# Nanobody edits against a Pontibacter DUF4430 domain-containing protein

The target, a DUF4430 domain-containing protein from Pontibacter: MNKSKSIILALTLAVTALFSFKQYEQAASKETMTVIVSNRGGNMLVNISIAGDSSSFIQKRVKAENEHDYSGALQIIKAHQDKGWQIKNSSYTTSIEPDSDQDYYLYFLLEK

The starting nanobody, numbered sequentially along its chain: QVQLVESGGGPVEAGGSLRLSCAASGRTFSILNMAWFRQAPGKEREFLSVLALIVNLISIADSVKGRFTMSRDPAKITVYLQMNGLKPEDTAVYYCAALRDGGEVRLSEAEEFDDWGQGTQVTVSS

Folding the sequences together gives this model.
Amino acid sequence: MNKSKSIILALTLAVTALFSFKQYEQAASKETMTVIVSNRGGNMLVNISIAGDSSSFIQKRVKAENEHDYSGALQIIKAHQDKGWQIKNSSYTTSIEPDSDQDYYLYFLLEK
Amino acid sequence: QVQLVESGGGPVEAGGSLRLSCAASGRTFSILNMAWFRQAPGKEREFLSVLALIVNLISIADSVKGRFTMSRDPAKITVYLQMNGLKPEDTAVYYCAALRDGGEVRLSEAEEFDDWGQGTQVTVSS
């Protein structure tokens, strides 16, 4: 057997194995995203973070006509859905302080 | 105007621990995020962690996850960076930064942050 052909075959198999392992690792893990909308009297702040990517933490202020107008925040959610993200879970919570405005939080867990 | 003062740096042996603190003062009501960065000689500033205050969420850079943790004092605008298992490669000036409302910002990007402390030196001996 030619030594050059054996070396080339071995290197090719090693590169293919490394590439396959990398592709498998990516395919085996689901991408997840958290989107948290904080709302204090219509001051809405959207916090977006992708699991496993600490540099992905994005914060965006969204204009709202009033404290009930979630259209801007929902538009951000929709933009992610258009890129293939699917809402897995959502929840709503509130914080009530005796002498302050009520804070509302919308939590979305998305997967792709 | 916001003033940030880091403390807790200094020399430490490899494998050791340090806890940095950053106290914010001045017009702190406008701060939405606080972060830790570091800069080694000849290198660009490196993101370490950020706390989004309104939603109480912390993100930590993958390079230090498991060794560094960020926390806050619930009573005041003070954040901490607990650094364990320190290595010589962690030698740097550590900076605290604060971000007010920036519209749309990526919280890991140093250029997004409005206010910076003077930095505290951490030196890890081998």

All structures and binding outcomes here were computed, not measured.

## CDR2 and CDR1

In trial 1, the Val55→Ile/Leu57→Lys variant lost heavily on predicted affinity to the incumbent, the starting design. The binder's Val55 had rested against target Ile36, Asn47 and Tyr105, and its Leu57 against target Ile36 and Phe57. The variant had no reliable pose, so neither added bulk nor added charge could be singled out.

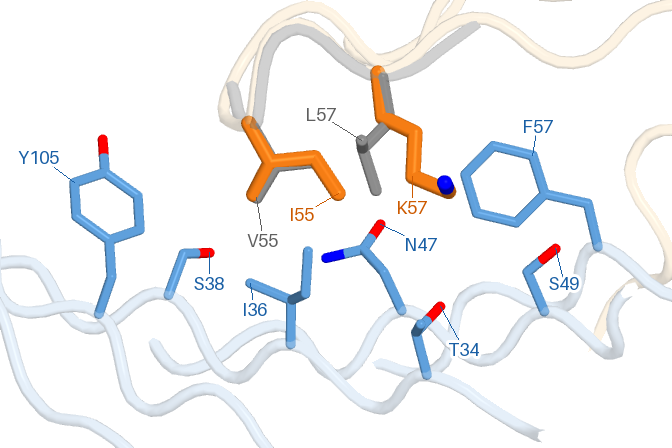
Val55→Ile/Leu57→Lys overlaid on the earlier pose near target Ile36, Phe57 and Tyr105, with old side chains gray, new ones orange and target residues blue. The close-ups each come from a single predicted structure, whose polar contacts are dashed; some don't hold up in repeat predictions, and the text doesn't count them.

Trial 2 examined Asn33→Thr/Leu57→Arg, and the result was a large loss in predicted binding. The binder's Asn33 had hydrogen-bonded to target Gln59, while Leu57 had supplied nonpolar contact. The variant could not be placed with confidence, and either edit might have been responsible.

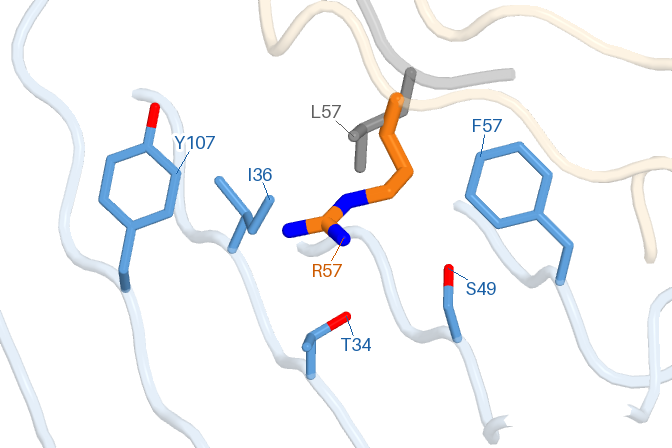
Leu57→Arg near target Ile36, Ser49 and Phe57.

In trial 3, Leu32→Phe/Ile54→Arg improved predicted binding and became the incumbent. The binder's Leu32 had only grazed the target, whereas Phe32 packed against target Leu45 and Arg61. Arg54 kept Ile54's backbone hydrogen bond to target Tyr105, added hydrogen bonds to Ser38 and Asn43, and lay against Leu45. These gains apparently outweighed the like charges of nearby target Arg40 and Arg61, though neither edit was tested alone.

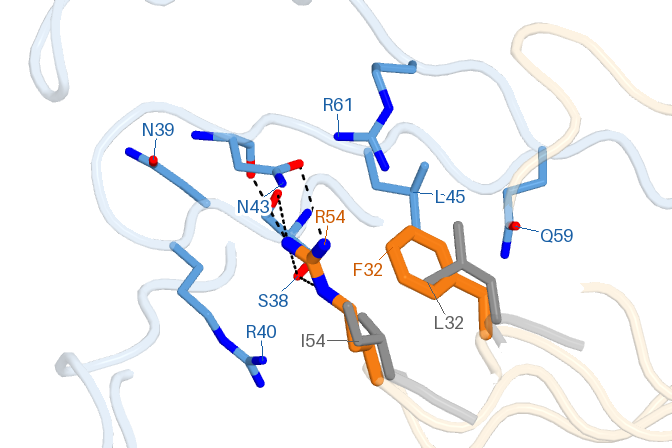
Leu32→Phe/Ile54→Arg among target Ser38, Arg40, Asn43, Leu45 and Arg61.

Trial 4 set Leu57→Asp against the incumbent, and its predicted binding was far inferior. The binder's leucine had leaned on target Phe57; with aspartate, no dependable pose emerged. A short side chain probably held its negative charge too close to that nonpolar ring.

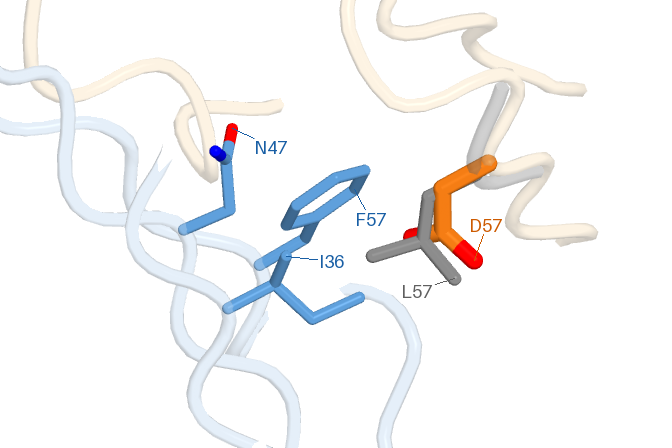
Leu57→Asp overlaid on the earlier pose beside target Ile36, Asn47 and Phe57.

## CDR3 along the target's strand

In trial 5, the Gly102→Phe/Gly103→Glu variant's predicted affinity increased, and it became the incumbent. The binder's Gly102 had made no lasting contact, but Phe102 packed against target Leu45 and Gln59 and formed a backbone hydrogen bond to Arg61. Glu103 retained glycine's backbone pairing with target Arg61, while the binder's Asp101 lost its salt bridge there. The new aromatic packing was a plausible cause, although the pair was not separated.

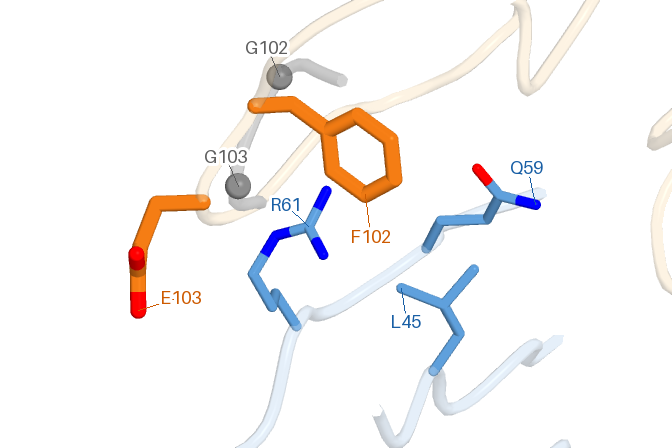
Gly102→Phe/Gly103→Glu beside target Leu45, Gln59 and Arg61.

In trial 6, Leu107→Val lost to the incumbent on predicted affinity. Like leucine, valine paired with the backbone of target Phe57 and touched Phe57 and Gln59, and the binder's Ser108 even gained a hydrogen bond to the target's Ser55 backbone. The contacts did not explain the loss; perhaps the shorter side chain fitted less snugly.

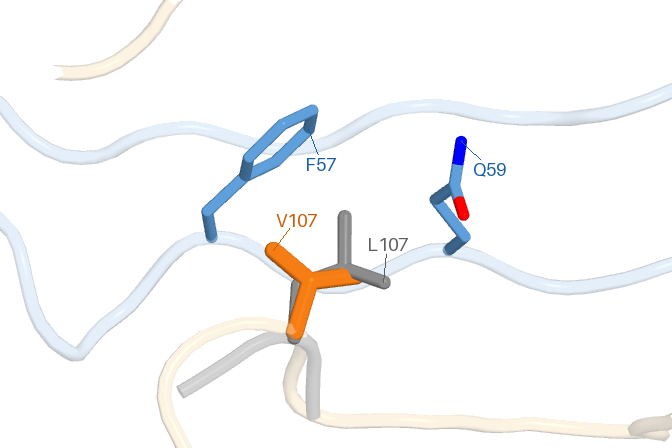
Leu107→Val beside target Phe57 and Gln59.

Trial 7 tested Asp101→Met/Glu104→Pro, and predicted binding fell far below the incumbent's. The binder's Asp101 no longer had a steady partner, but Glu104 had lain against target Lys60. No trustworthy pose was found. Proline restricts the backbone and may have distorted the segment pairing with the target's strand, though a role for methionine could not be excluded.

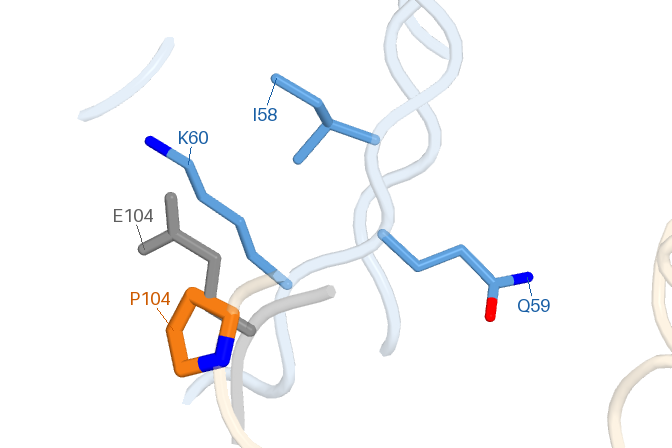
Glu104→Pro overlaid on the earlier pose near target Ile58, Gln59 and Lys60.

## Around the target's Phe57

In trial 8, Leu57→Lys improved predicted binding and became the incumbent. The binder's leucine had touched target Ile36 and Phe57; lysine gave up Ile36, kept Phe57 and hydrogen-bonded to Ser49. Its long hydrocarbon stem could presumably cover the ring while its charged tip reached a polar partner, which aspartate was too short to do. The loss in trial 1 therefore probably reflected Val55→Ile, the combination or the earlier background.

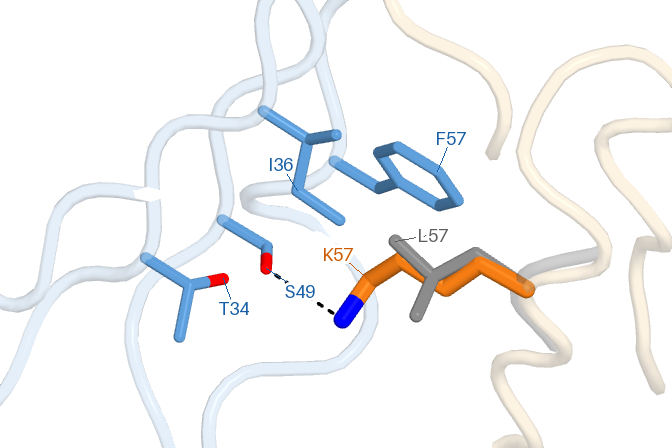
Leu57→Lys near target Ile36, Ser49 and Phe57.

Trial 9 set Leu107→Val against this new incumbent, and its predicted binding was far inferior. Valine kept its contacts with target Phe57, but both it and the binder's Val105 stopped packing against Gln59. The binder's Lys57 lost its bond to target Ser49, and Arg54 its bond to the Ser38 backbone. New contacts elsewhere, including binder Lys65 with target Ser54, did not compensate. Leucine's reach may have helped seat the wider interface.

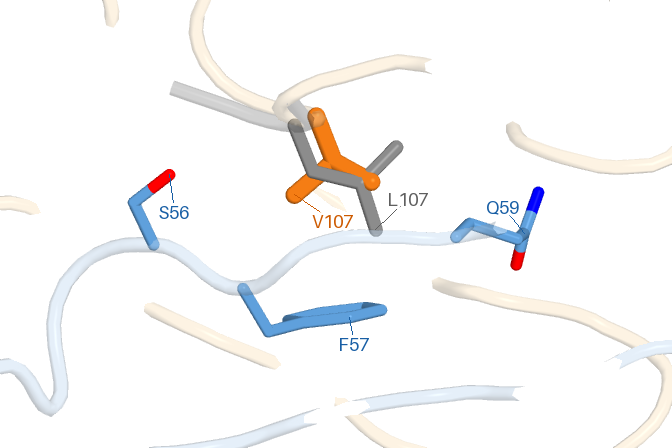
Leu107→Val near target Ser56, Phe57 and Gln59.

## The loops facing Arg40, Phe57 and Gln59 of the target

In trial 10, the Asn33→Ser/Arg54→Glu variant's predicted affinity decreased. The binder's Ser33 preserved the hydrogen bond to target Gln59. Glu54 replaced a like-charge encounter with a salt bridge to target Arg40 and still bonded to Ser38 and Tyr105, but lost arginine's bonds to the Ser38 and Asn43 backbones and its packing on Leu45. Reach may have mattered more than matching charges, although serine could also have contributed.

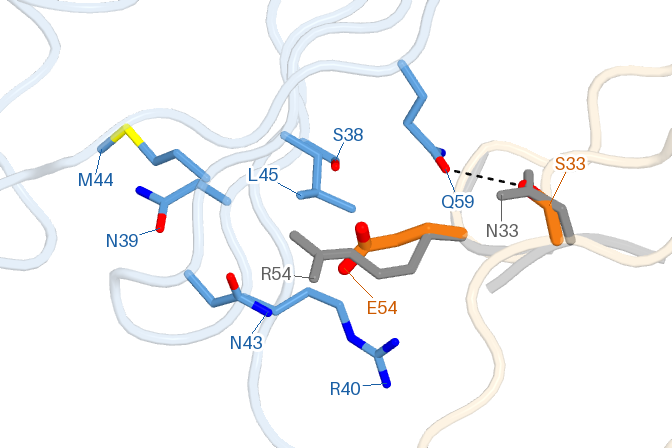
Asn33→Ser/Arg54→Glu near target Ser38, Arg40, Leu45 and Gln59.

In trial 11, Asn33→Gln/Arg106→His lost to the incumbent by a wide margin on predicted affinity. Besides Asn33's bond to target Gln59, the edits put at risk Arg106's bond to the target's Ser55 backbone and its packing against Ile58. Glutamine might have been too long or histidine too short, but the pose was too uncertain to tell.

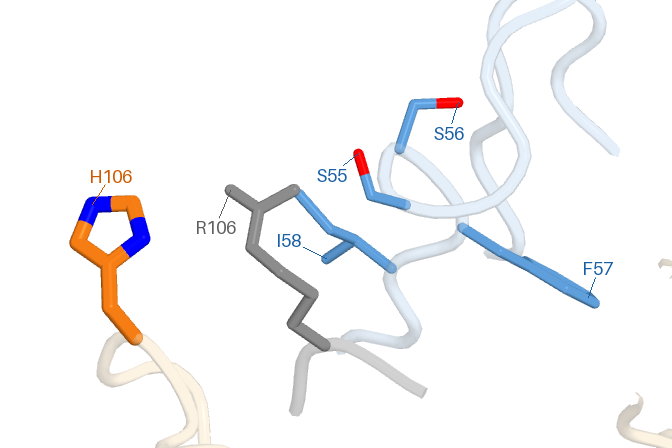
Arg106→His overlaid on the earlier pose near target Ser55 and Ile58.

Trial 12 examined Lys57→Thr/Leu107→Tyr, and the result was a large loss in predicted binding. Both new binder residues still touched target Phe57, but Thr57 lacked the bond to Ser49 and Tyr107 no longer packed against Gln59. The binder's Arg54 also lost its bond to the target's Ser38 backbone. A larger side chain at 107 did not rescue the fit, though its effect was mixed with threonine's.

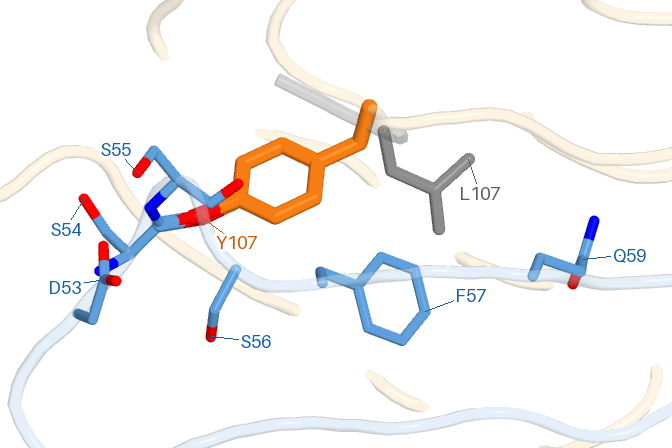
Leu107→Tyr near target Ser56, Phe57 and Gln59.

In trial 13, Asn33→Lys severely impaired predicted binding. The binder's asparagine had hydrogen-bonded to target Gln59, and replacing it alone left no credible pose. The site probably had little tolerance for a long, charged side chain.

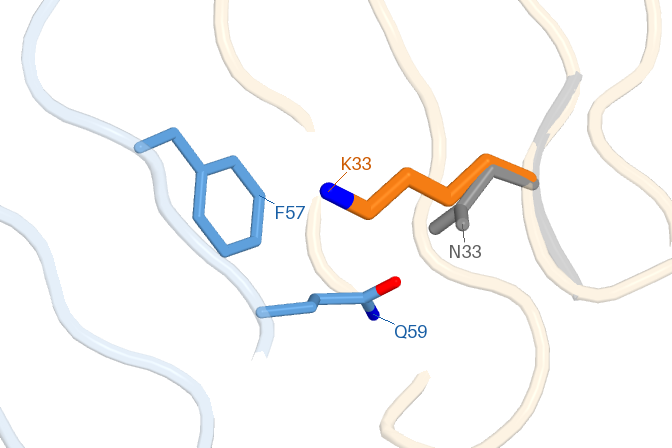
Asn33→Lys overlaid on the earlier pose beside target Phe57 and Gln59.

Trial 14 set Arg54→Pro/Lys57→Ile against the incumbent, and its predicted binding was far inferior. Of arginine's contacts, Pro54 kept only the backbone bond to target Tyr105. Ile57 touched target Ile36 and Phe57 but could not bond to Ser49. Despite new backbone bonds elsewhere, the binder's Phe102 lost packing with target Arg61, and Leu107 with Gln59. Removing both long, hydrogen-bonding side chains probably unsettled the fit.

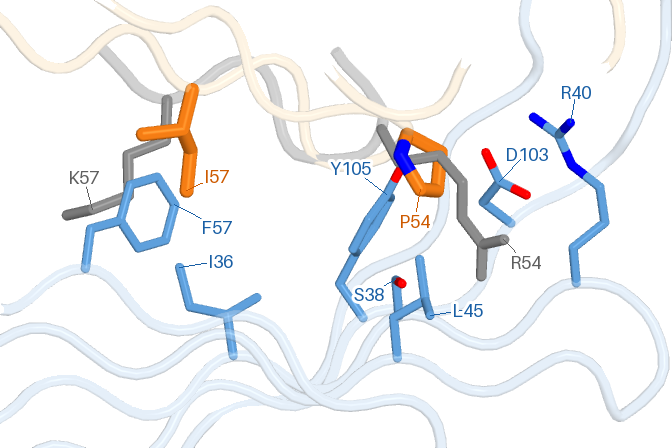
Arg54→Pro/Lys57→Ile near target Ile36, Ser38, Phe57 and Tyr105.

In trial 15, the Val50→Gln/Leu107→Val variant's predicted affinity decreased sharply. Both positions kept their target partners, including Phe57, but the binder's Lys57 lost its bond to target Ser49 and Val105 its packing against Gln59. Val107 alone had produced those same losses, so glutamine's own effect remained unclear.

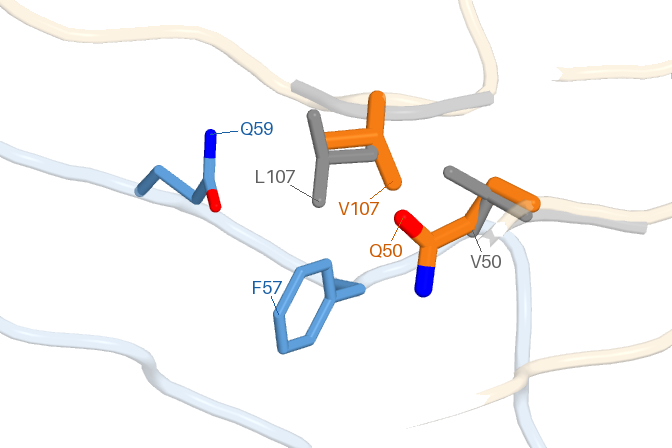
Val50→Gln/Leu107→Val beside target Phe57 and Gln59.

In trial 16, Asn33→Phe/Leu107→Thr lost heavily to the incumbent on predicted affinity. Phenylalanine could not reproduce Asn33's hydrogen bond to target Gln59, and threonine offered less nonpolar surface than Leu107 had laid against target Phe57 and Gln59. Either could have mattered, and no reliable pose was available to distinguish them.

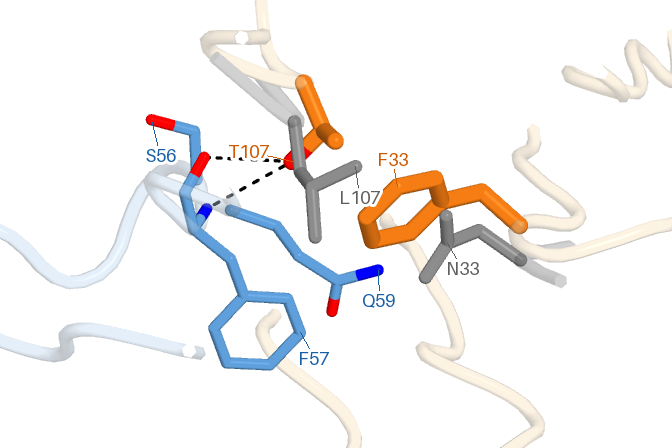
Asn33→Phe/Leu107→Thr near target Ser56, Phe57 and Gln59.

Trial 17 tested Arg100→Gln, and the result was parity in predicted binding, so the incumbent stayed. Both binder side chains merely brushed target Arg61, suggesting that this position contributed little.

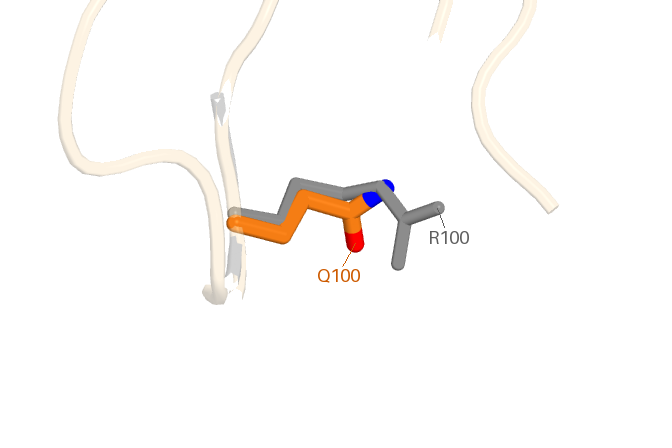
Arg100→Gln, with no target residue close enough to be drawn.

In trial 18, Asn33→Ile/Val105→Leu greatly impaired predicted binding. Both original binder residues had engaged target Gln59, Asn33 by a hydrogen bond and Val105 by packing and backbone pairing. The variant could not be positioned reliably. Loss of the polar partner, crowding by leucine, or both might have been responsible.

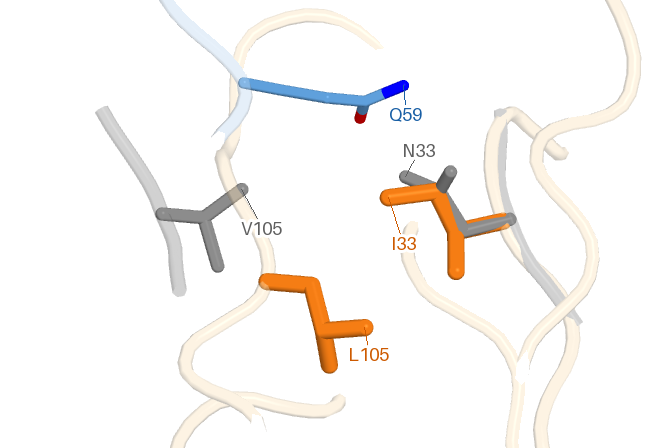
Asn33→Ile/Val105→Leu overlaid on the earlier pose beside target Gln59.

## The interface as a whole

The best design came from trial 8 and carried Leu32→Phe/Ile54→Arg/Leu57→Lys/Gly102→Phe/Gly103→Glu. Its interface was modelled with confidence, and it was predicted to bind far better than the starting nanobody.

Its sequence: QVQLVESGGGPVEAGGSLRLSCAASGRTFSIFNMAWFRQAPGKEREFLSVLALRVNKISIADSVKGRFTMSRDPAKITVYLQMNGLKPEDTAVYYCAALRDFEEVRLSEAEEFDDWGQGTQVTVSS

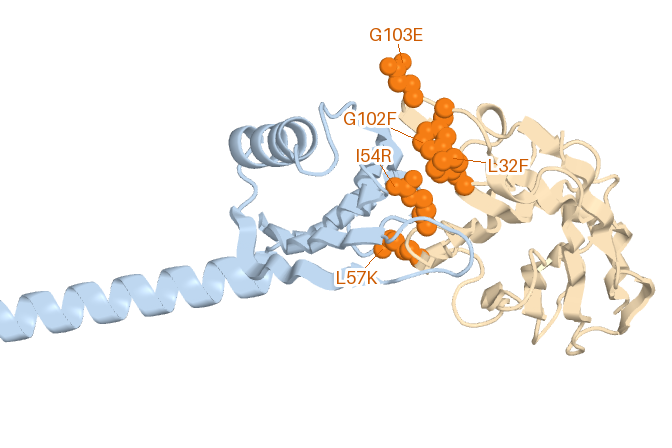
The final complex, with the target pale blue, the binder pale orange and side chains that differ from the start as orange spheres.

The predictions favored a CDR3 whose backbone at 103, 105 and 107 paired with target Arg61, Gln59 and Phe57. Leucine was the preferred side chain at binder position 107, joining Val50, Ala52 and Ser59 around the target's Phe57 ring. Aromatic residues at binder positions 32 and 102 covered target Leu45 and Arg61, although each arrived with a second edit.

In CDR2, the predictions favored long side chains that both packed and hydrogen-bonded: Arg54 reaching target Ser38 and Asn43, and Lys57 crossing target Phe57 to Ser49. Binder position 33 appeared to need a small polar partner for target Gln59, best supplied by asparagine, while position 100 tolerated glutamine.

They disfavored Lys33, Asp57 and Val107 in the binder, each tested alone. Paired edits also gave reason for caution with prolines at 54 or 104, extra bulk at 55 or 105, and trading Arg54's reach for a salt bridge.